# A minibinder against a PadR family transcriptional regulator

The surface covered on this PadR family transcriptional regulator, from a Gemmatimonadota bacterium, centered on a helix carrying an exposed tyrosine and valine among charged residues, beside an arginine-bearing strand.

Target sequence: MGREGYLGEFEQMLLLAAMRLEDEAYGAALMQELETRVGRAVSRGSVYVTLDRLEDKGWIASEISSSRPGRGERSRRIIRVTREGVAALKKSRGALLNLWDGLEDALDAR

Starting binder, 80 residues: SDEVLDEILDRLDEPDAWNAFLRFKRALREPESDENIERLYEQIKRSFPGVAVTREEVRIARREVARLYRAAGDLPPAAQ

Folding the sequences together gives this model.
């Protein structure tokens, strides 16, 4: 029984936020996207630790954006979801959809 | 407010702040000692030169990073 590569809830949220932001997936933007979409403040420490875990697993990669002279823009670390990260997302989504299957009527009755 | 970790966390998208955070993570592989804090302090000064930092701030930040990884379940029970 090896350790499984299942995504935690926050890991999924960060991967999805990074995919939505594309070329703009830097730290502050990730936090803002999560707060906007989830409606909850996120801890900076949790973001750092989770991005580190995702990178260790090979599910994200980071790149340094080029900055152009003249406007004071600085280099930023941009997060990109890898092919393996997308596969992990699909696996987790699929498992949850299988568990949800057939439960819509029960939820509506409540 | 003038803690080095707060400055690192406020600059999440900057490469030098990210590198500084990873320095704290790597330092957790060894027990806390005056020698290990001094080594980490010099590494942080080199990796994160835009922040004034003291050795005591580095010690406190190291403990907080350990707490963050422990809460996430990533730090072994026997590690610092």
């Amino acid at each position: 029984m090896g350790r499984e590569g299942y995504l935690g809830e926050f890991e999924q949220m960060l991967l999805l936020a990074a995919m939505r932001l594309e070329d703009e997936a830097y730290g502050a933007a990730l936090m803002q996207e999560l707060e906007t979409r989830v409606g909850r403040a996120v801890s900076r420490g949790s973001v750092y630790v989770t991005l580190d875990r995702l990178e260790d697993k090979g599910w994200i990669a980071s790149e340094i954006s080029s900055s152009r002279p003249g406007r004071g823009e600085r280099s930023r670390r941009i997060i990109r979801v890898t092919r393996e990260g997308v596969a992990a997302l699909k696996k987790s989504r699929g498992a949850l959809l299988n568990l949800w299957d057939g439960l819509e009527d029960a939820l509506d009755a409540r | 407010s003038d803690e080095v970790l707060d400055e690192i966390l406020d600059r999440l998208d900057e490469p030098d702040a990210w590198n500084a955070f990873l320095r704290f993570k790597r330092a957790l592989r060894e027990p806390e000692s005056d020698e290990n804090i001094e080594r980490l302090y010099e590494q942080i000064k080199r990796s994160f030169p835009g922040v004034a930092v003291t050795r005591e701030e580095v010690r406190i930040a190291r403990r907080e990073v350990a707490r963050l990884y422990r809460a996430a379940g990533d730090l072994p029970p026997a590690a610092q």

At the start, binder L12 and W18 flanked target Y48, while binder L68 and Y69 covered target G45 and V49. Salt bridges joined binder D10 to target R44 and binder K25 to target D52 and D56. Every structure and binding effect here was computed, not measured. A script chose the mutations, all in the binder, and each candidate was compared with its parent, the best design so far.

1. I8V shortened a first-helix residue that lay against target Y48 and hydrogen-bonded to it through the backbone, while D10N neutralized a salt-bridge partner of target R44. Predicted binding was weaker, and the parent stayed. V8 had no stable contact and N10 only grazed the arginine. Either the lost charge pair or the reduced cover of the tyrosine could have been responsible.

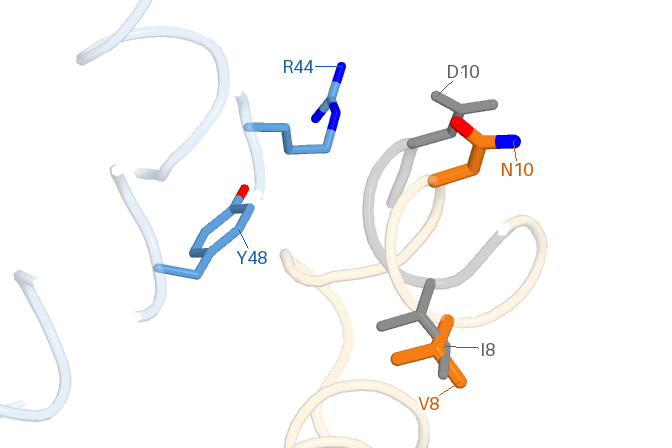
Binder mutations I8V and D10N near target R44 and Y48, with old side chains gray, new ones orange and target residues blue. Each close-up shows one of several predicted models, with close polar atoms joined by dashes; the discussion ignores those that don't recur across predictions.

2. A27G changed a second-helix residue with no regular target contact, and A72G a loop residue that brushed target V49 and R53. The candidate ranked higher and became the parent. Neither glycine made a substantial contact, but the binder shifted, and its D13 took over from I8 in touching and hydrogen-bonding to target Y48. Added backbone freedom may have allowed a better fit, although neither mutation was tested alone.

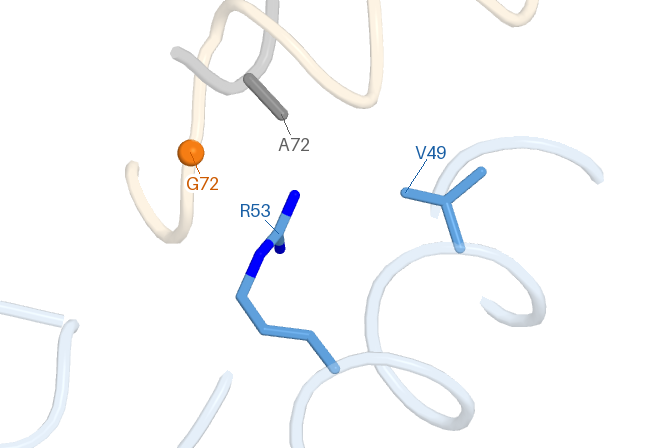
Binder mutation A72G near target V49 and R53.

3. F21K replaced a second-helix ring that lightly touched target V49, and A79G altered a tail residue with no lasting contact. Predicted binding was about unchanged, so the parent was kept. K21 lay against target Y48 but close to the like charge of target R77. In a shifted pose, binder D13 gained salt bridges to target R44 and R77 while losing its hydrogen bond to target G27. These changes may have offset one another.

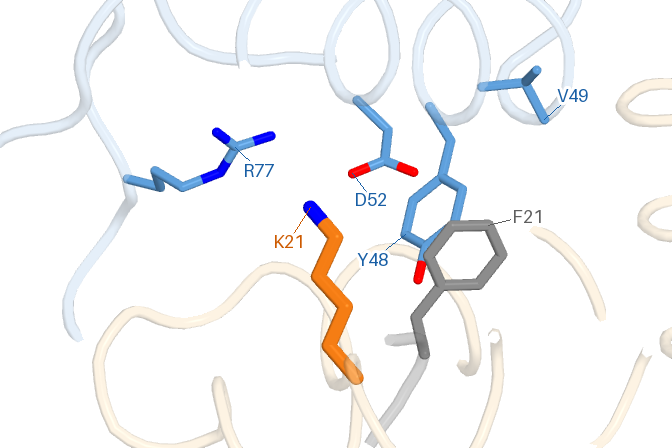
Binder mutation F21K with target Y48, V49, D52 and R77.

4. A20G, in the second helix, and V53A, in a loop, trimmed residues that had no persistent contact with the target. By the model, this candidate was more likely to bind, and both mutations were carried forward. The new residues also stayed off the interface, but binder L9, P15 and L75 gained contacts with target G45, R76 and M13, respectively. The effect was presumably indirect, and the contacts did not reveal how it arose.

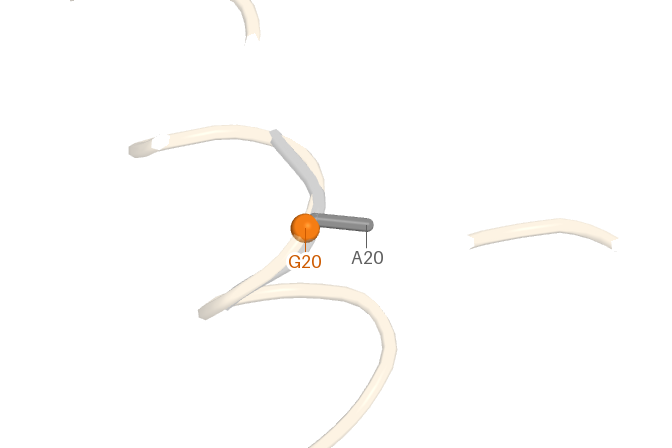
Binder mutation A20G, with no target residue close enough to draw.

5. L12F enlarged the first-helix leucine resting on target Y48, and A78G trimmed a tail residue that grazed target R40. The pair was expected to hurt and was dropped. Neither new residue held a contact, and the binder moved, separating its D13 from target Y26 and G27. The rigid phenyl ring probably fitted poorly where leucine had sat, although the tail change may have contributed.

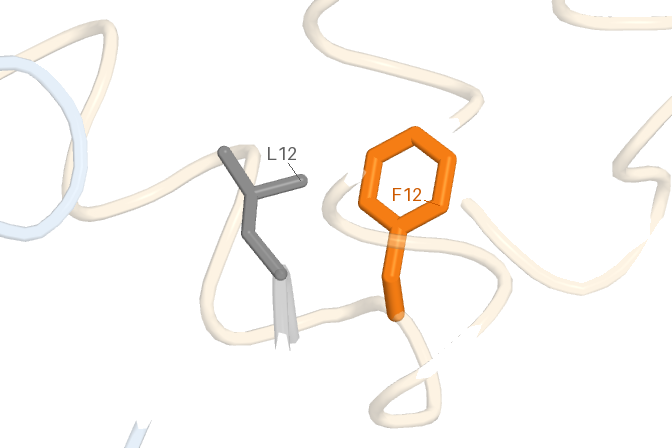
Binder mutation L12F, with the old binder laid onto the new pose and no target residue close enough to draw.

6. L68Y replaced the fourth-helix leucine covering target G45 and V49. P76A removed a tail proline that touched target F10 and S46 and made a backbone hydrogen bond to target R40. The candidate ranked about level with the parent and was not adopted. Y68 kept the leucine's partners, reached target S46 and hydrogen-bonded to target S43, whereas A76 came away. A gain at the helix may have balanced a loss at the tail.

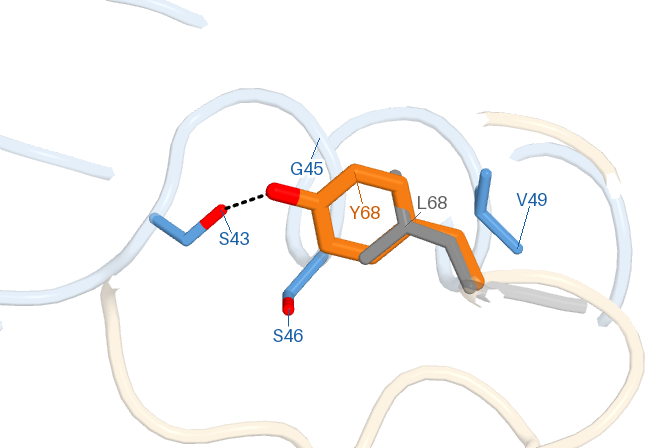
Binder mutation L68Y with target S43, G45, S46 and V49.

7. L68M changed the same leucine over target G45 and V49, and A78F enlarged the alanine at the edge of target R40. Predicted binding hardly moved, and the parent remained. M68 preserved both contacts, as suited another nonpolar side chain. F78 settled against target V38, R40 and V42, but binder L75 left target M13 and R40, so the tail seemed to trade one grip for another.

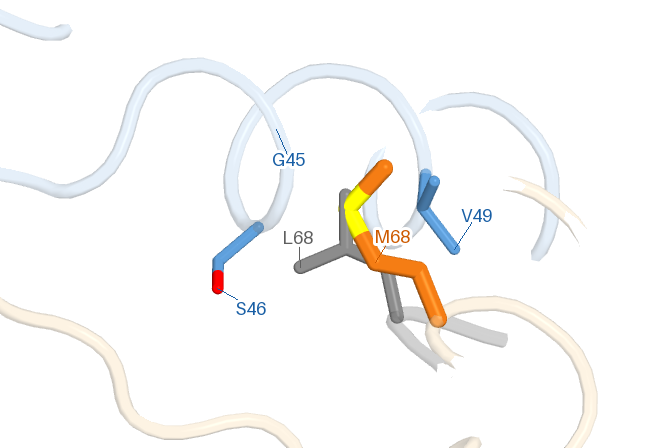
Binder mutation L68M with target G45, S46 and V49.

8. L9H and D10V altered first-helix neighbors: the leucine lay against target R44 and G45, and the aspartate paired with that arginine. The candidate ranked far lower and was discarded. H9 touched target R44 and Y48, V10 found no partner, and binder L12 and D13 lost contacts. Removing the charge while making a nonpolar contact more polar plausibly unsettled this whole segment.

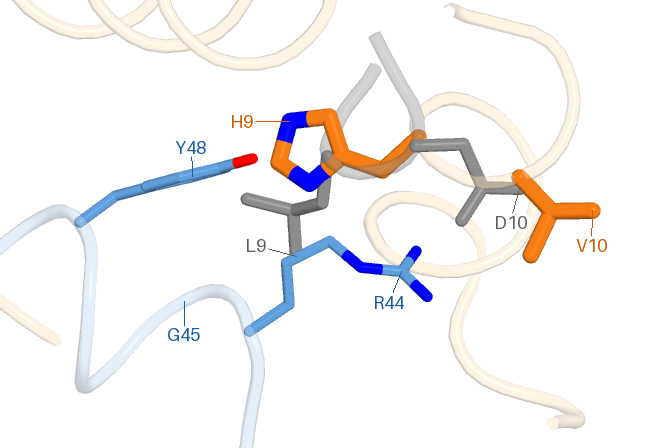
Binder mutations L9H and D10V with target R44, G45 and Y48.

9. K25R exchanged the second-helix lysine that bridged target D52 and D56, and G72N replaced a loop glycine whose backbone hydrogen-bonded to target R53. The pair was expected to make little difference and was not kept. R25 retained only the bridge to target D52, while N72 lay against target V49. Keeping a positive charge beside the acidic patch may have been sufficient.

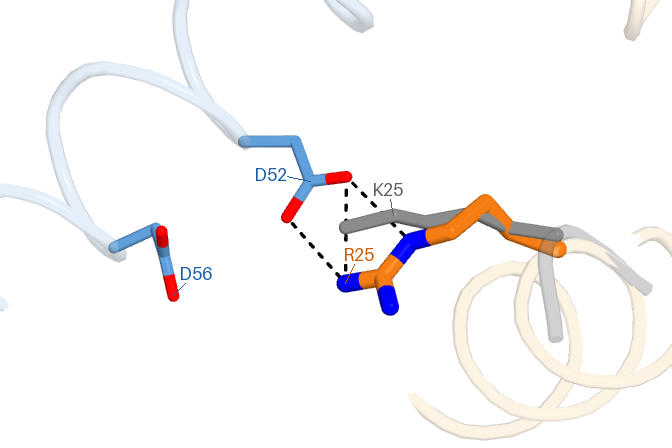
Binder mutation K25R with target D52 and D56.

10. E14A shortened a loop residue touching target R74, and P15Y replaced the proline at the start of the second helix, nestled against target I64, S75 and R76. Predicted binding weakened, leaving the parent in place. A14 kept its neighbor, but Y15 exchanged the proline's packing for a backbone hydrogen bond to target S75, and binder D13 no longer rested on target Y48. Proline's compact ring may have organized this turn, though losing an acid near arginines could also have mattered.

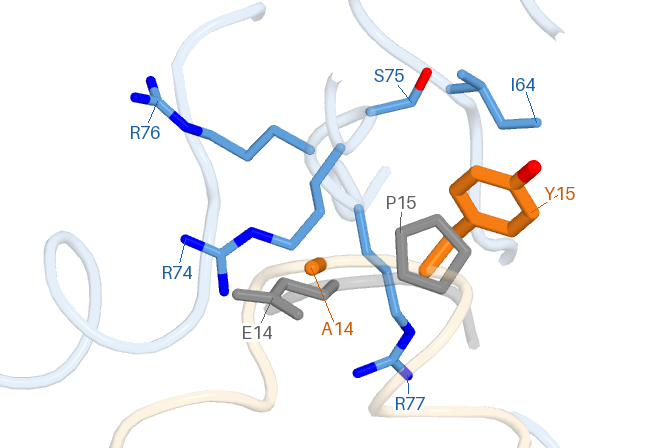
Binder mutations E14A and P15Y with target I64, R74, S75, R76 and R77.

11. D10W removed an acidic partner of target R44, and L22R replaced a second-helix leucine that skimmed target D52. By the model, the candidate was far less likely to bind, and it was set aside. W10 scarcely reached the arginine, while R22 formed salt bridges with target D52, E55 and D56. Binder L75 and P76 also lost contacts. The new charge pairs apparently could not repay these losses, perhaps because exposed salt bridges compete with water.

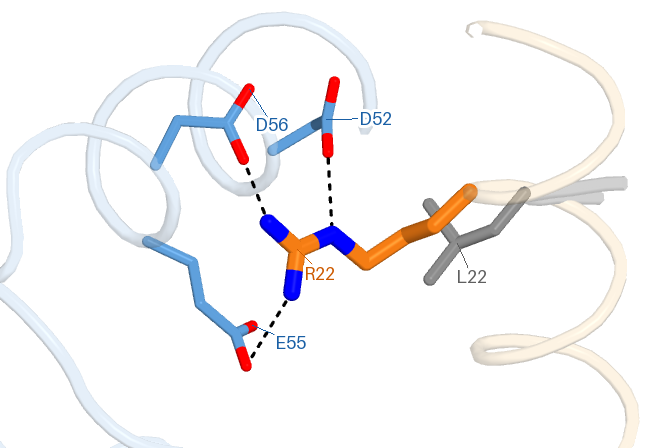
Binder mutation L22R with target D52, E55 and D56.

12. G73W replaced a loop glycine that hydrogen-bonded, backbone to backbone, with target E9 and F10, and D74F changed its neighbor, which only brushed target F10. The candidate ranked far lower and was rejected. The model could not place the binder reliably, so no new contacts could be read. Two large rings may have prevented the close approach that backbone pairing requires.

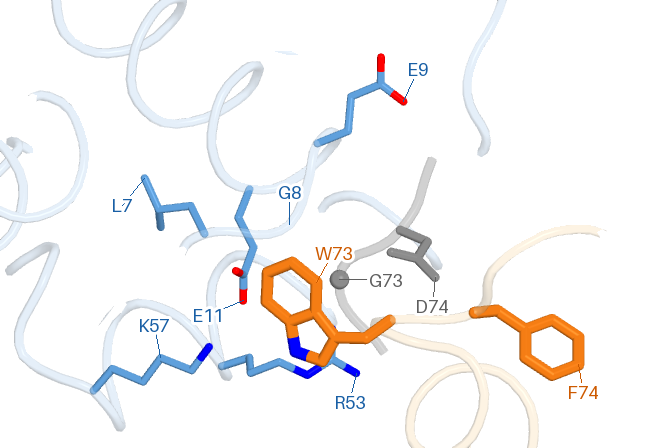
Binder mutations G73W and D74F, laid onto the parent's pose, with target L7, G8, E9, E11, R53 and K57.

13. W18R replaced the second-helix tryptophan lying among target Y48, D52 and R77, and L75K the tail leucine against target M13 and R40. Predicted binding was much weaker, and the parent stood. R18 paired with target E55 but sat against the positively charged target R77, while K75 held no contact. Lost nonpolar surface at both sites and charge repulsion were likely causes, in unknown proportions.

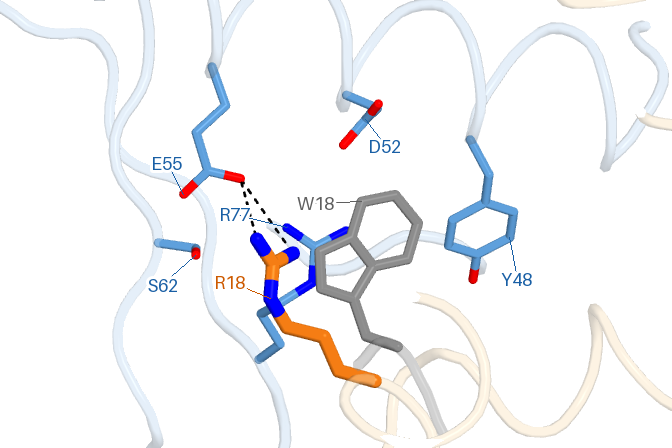
Binder mutation W18R with target Y48, D52, E55, S62 and R77.

14. P76L changed the proline contacting target F10, R40 and S46, and A78W the alanine that just reached target R40. The modelled chance of binding stayed about the same, and neither mutation was retained. L76 only grazed target S46, whereas W78 spread over target M13, V38, R40 and V42. As in candidate 7, binder P77 gained contacts and L75 lost them, again suggesting an alternative tail arrangement of similar worth.

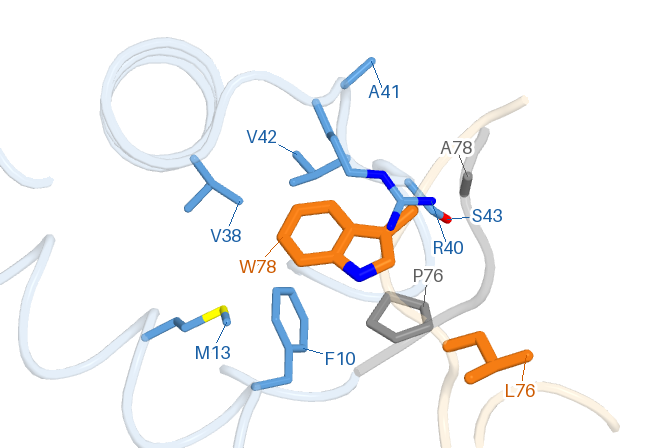
Binder mutations P76L and A78W with target F10, M13, V38, R40, A41, V42 and S43.

15. L68Q put an amide in place of the leucine over target G45 and V49, and A79V enlarged the alanine touching target A41. The pair was expected to hurt greatly and was dropped. Q68 kept the leucine's partners and added target S46, while V79 came free. Candidates 6 and 9 had lost the same tail contact without a net penalty, so suspicion fell on a polar amide covering a nonpolar patch. The contacts alone did not explain so large an effect.

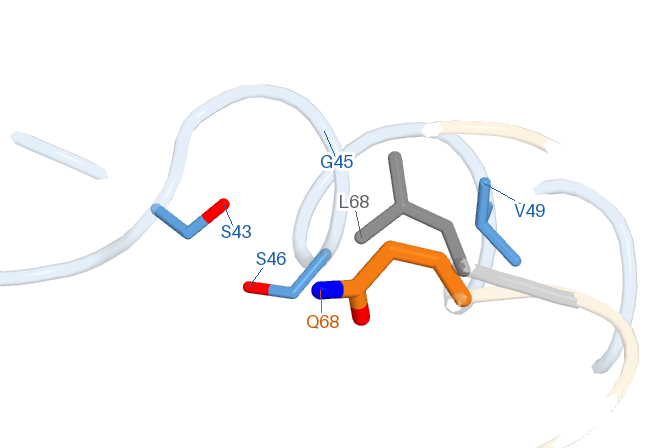
Binder mutation L68Q with target S43, G45, S46 and V49.

16. D13M replaced a loop aspartate that lay against target Y26 and hydrogen-bonded to target Y48 and the backbone of target G27, A28 and R77. A78D added a charge where alanine had grazed target R40. The candidate ranked lower and was not kept. In a shifted pose, M13 touched only target R74 and D78 had no stable partner. Methionine's inability to reproduce the carboxylate's hydrogen bonds was the likelier cause, though it was not tested alone.

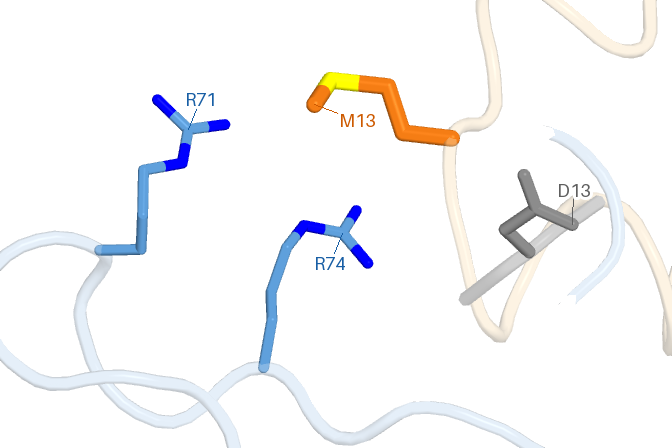
Binder mutation D13M, with the old binder laid onto the new pose, near target R71 and R74.

The best design overall was candidate 4, which carried A20G, A27G, V53A and A72G. It ranked far higher than the start, and its interface was predicted with confidence. All four mutations made side chains smaller, and only G72 contacted the target, through its backbone.

Final binder: SDEVLDEILDRLDEPDAWNGFLRFKRGLREPESDENIERLYEQIKRSFPGVAATREEVRIARREVARLYRAGGDLPPAAQ

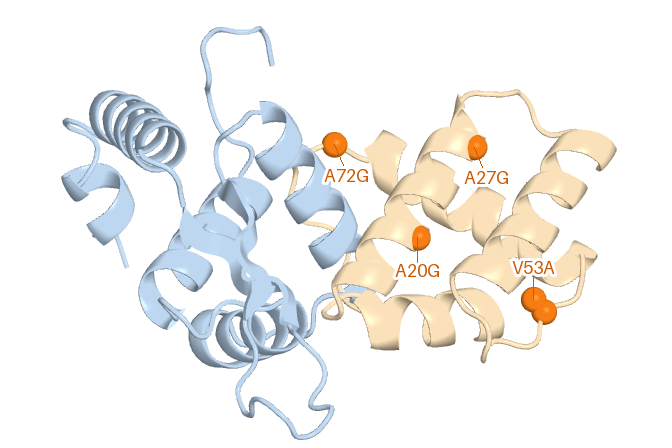
The whole final complex, with the target pale blue, the binder pale orange and side chains that differ from the start as orange spheres.

The predictions favored nonpolar cover along the target's central helix: binder L9 over target G45, binder L12 and W18 around target Y48, and leucine at binder position 68 over target G45 and V49, where methionine and tyrosine also appeared acceptable. Around this core they favored an acid at binder position 10 facing target R44, a hydrogen-bonding aspartate at 13, a compact proline at 15, and a positive side chain at 25 facing target D52. Glycine at binder position 73 suited backbone pairing with target E9 and F10, while the tail accepted several nonpolar arrangements.

Because mutations came in pairs, these preferences remained inferences. The model disfavored candidates that removed the acid at binder position 10 or 13, put aromatic bulk at 12, 15 or 73 and 74, charged 18 and 75, or combined glutamine at 68 with valine at 79. Extra salt bridges and larger contact patches brought no predicted gain in candidates that gave up established contacts for them.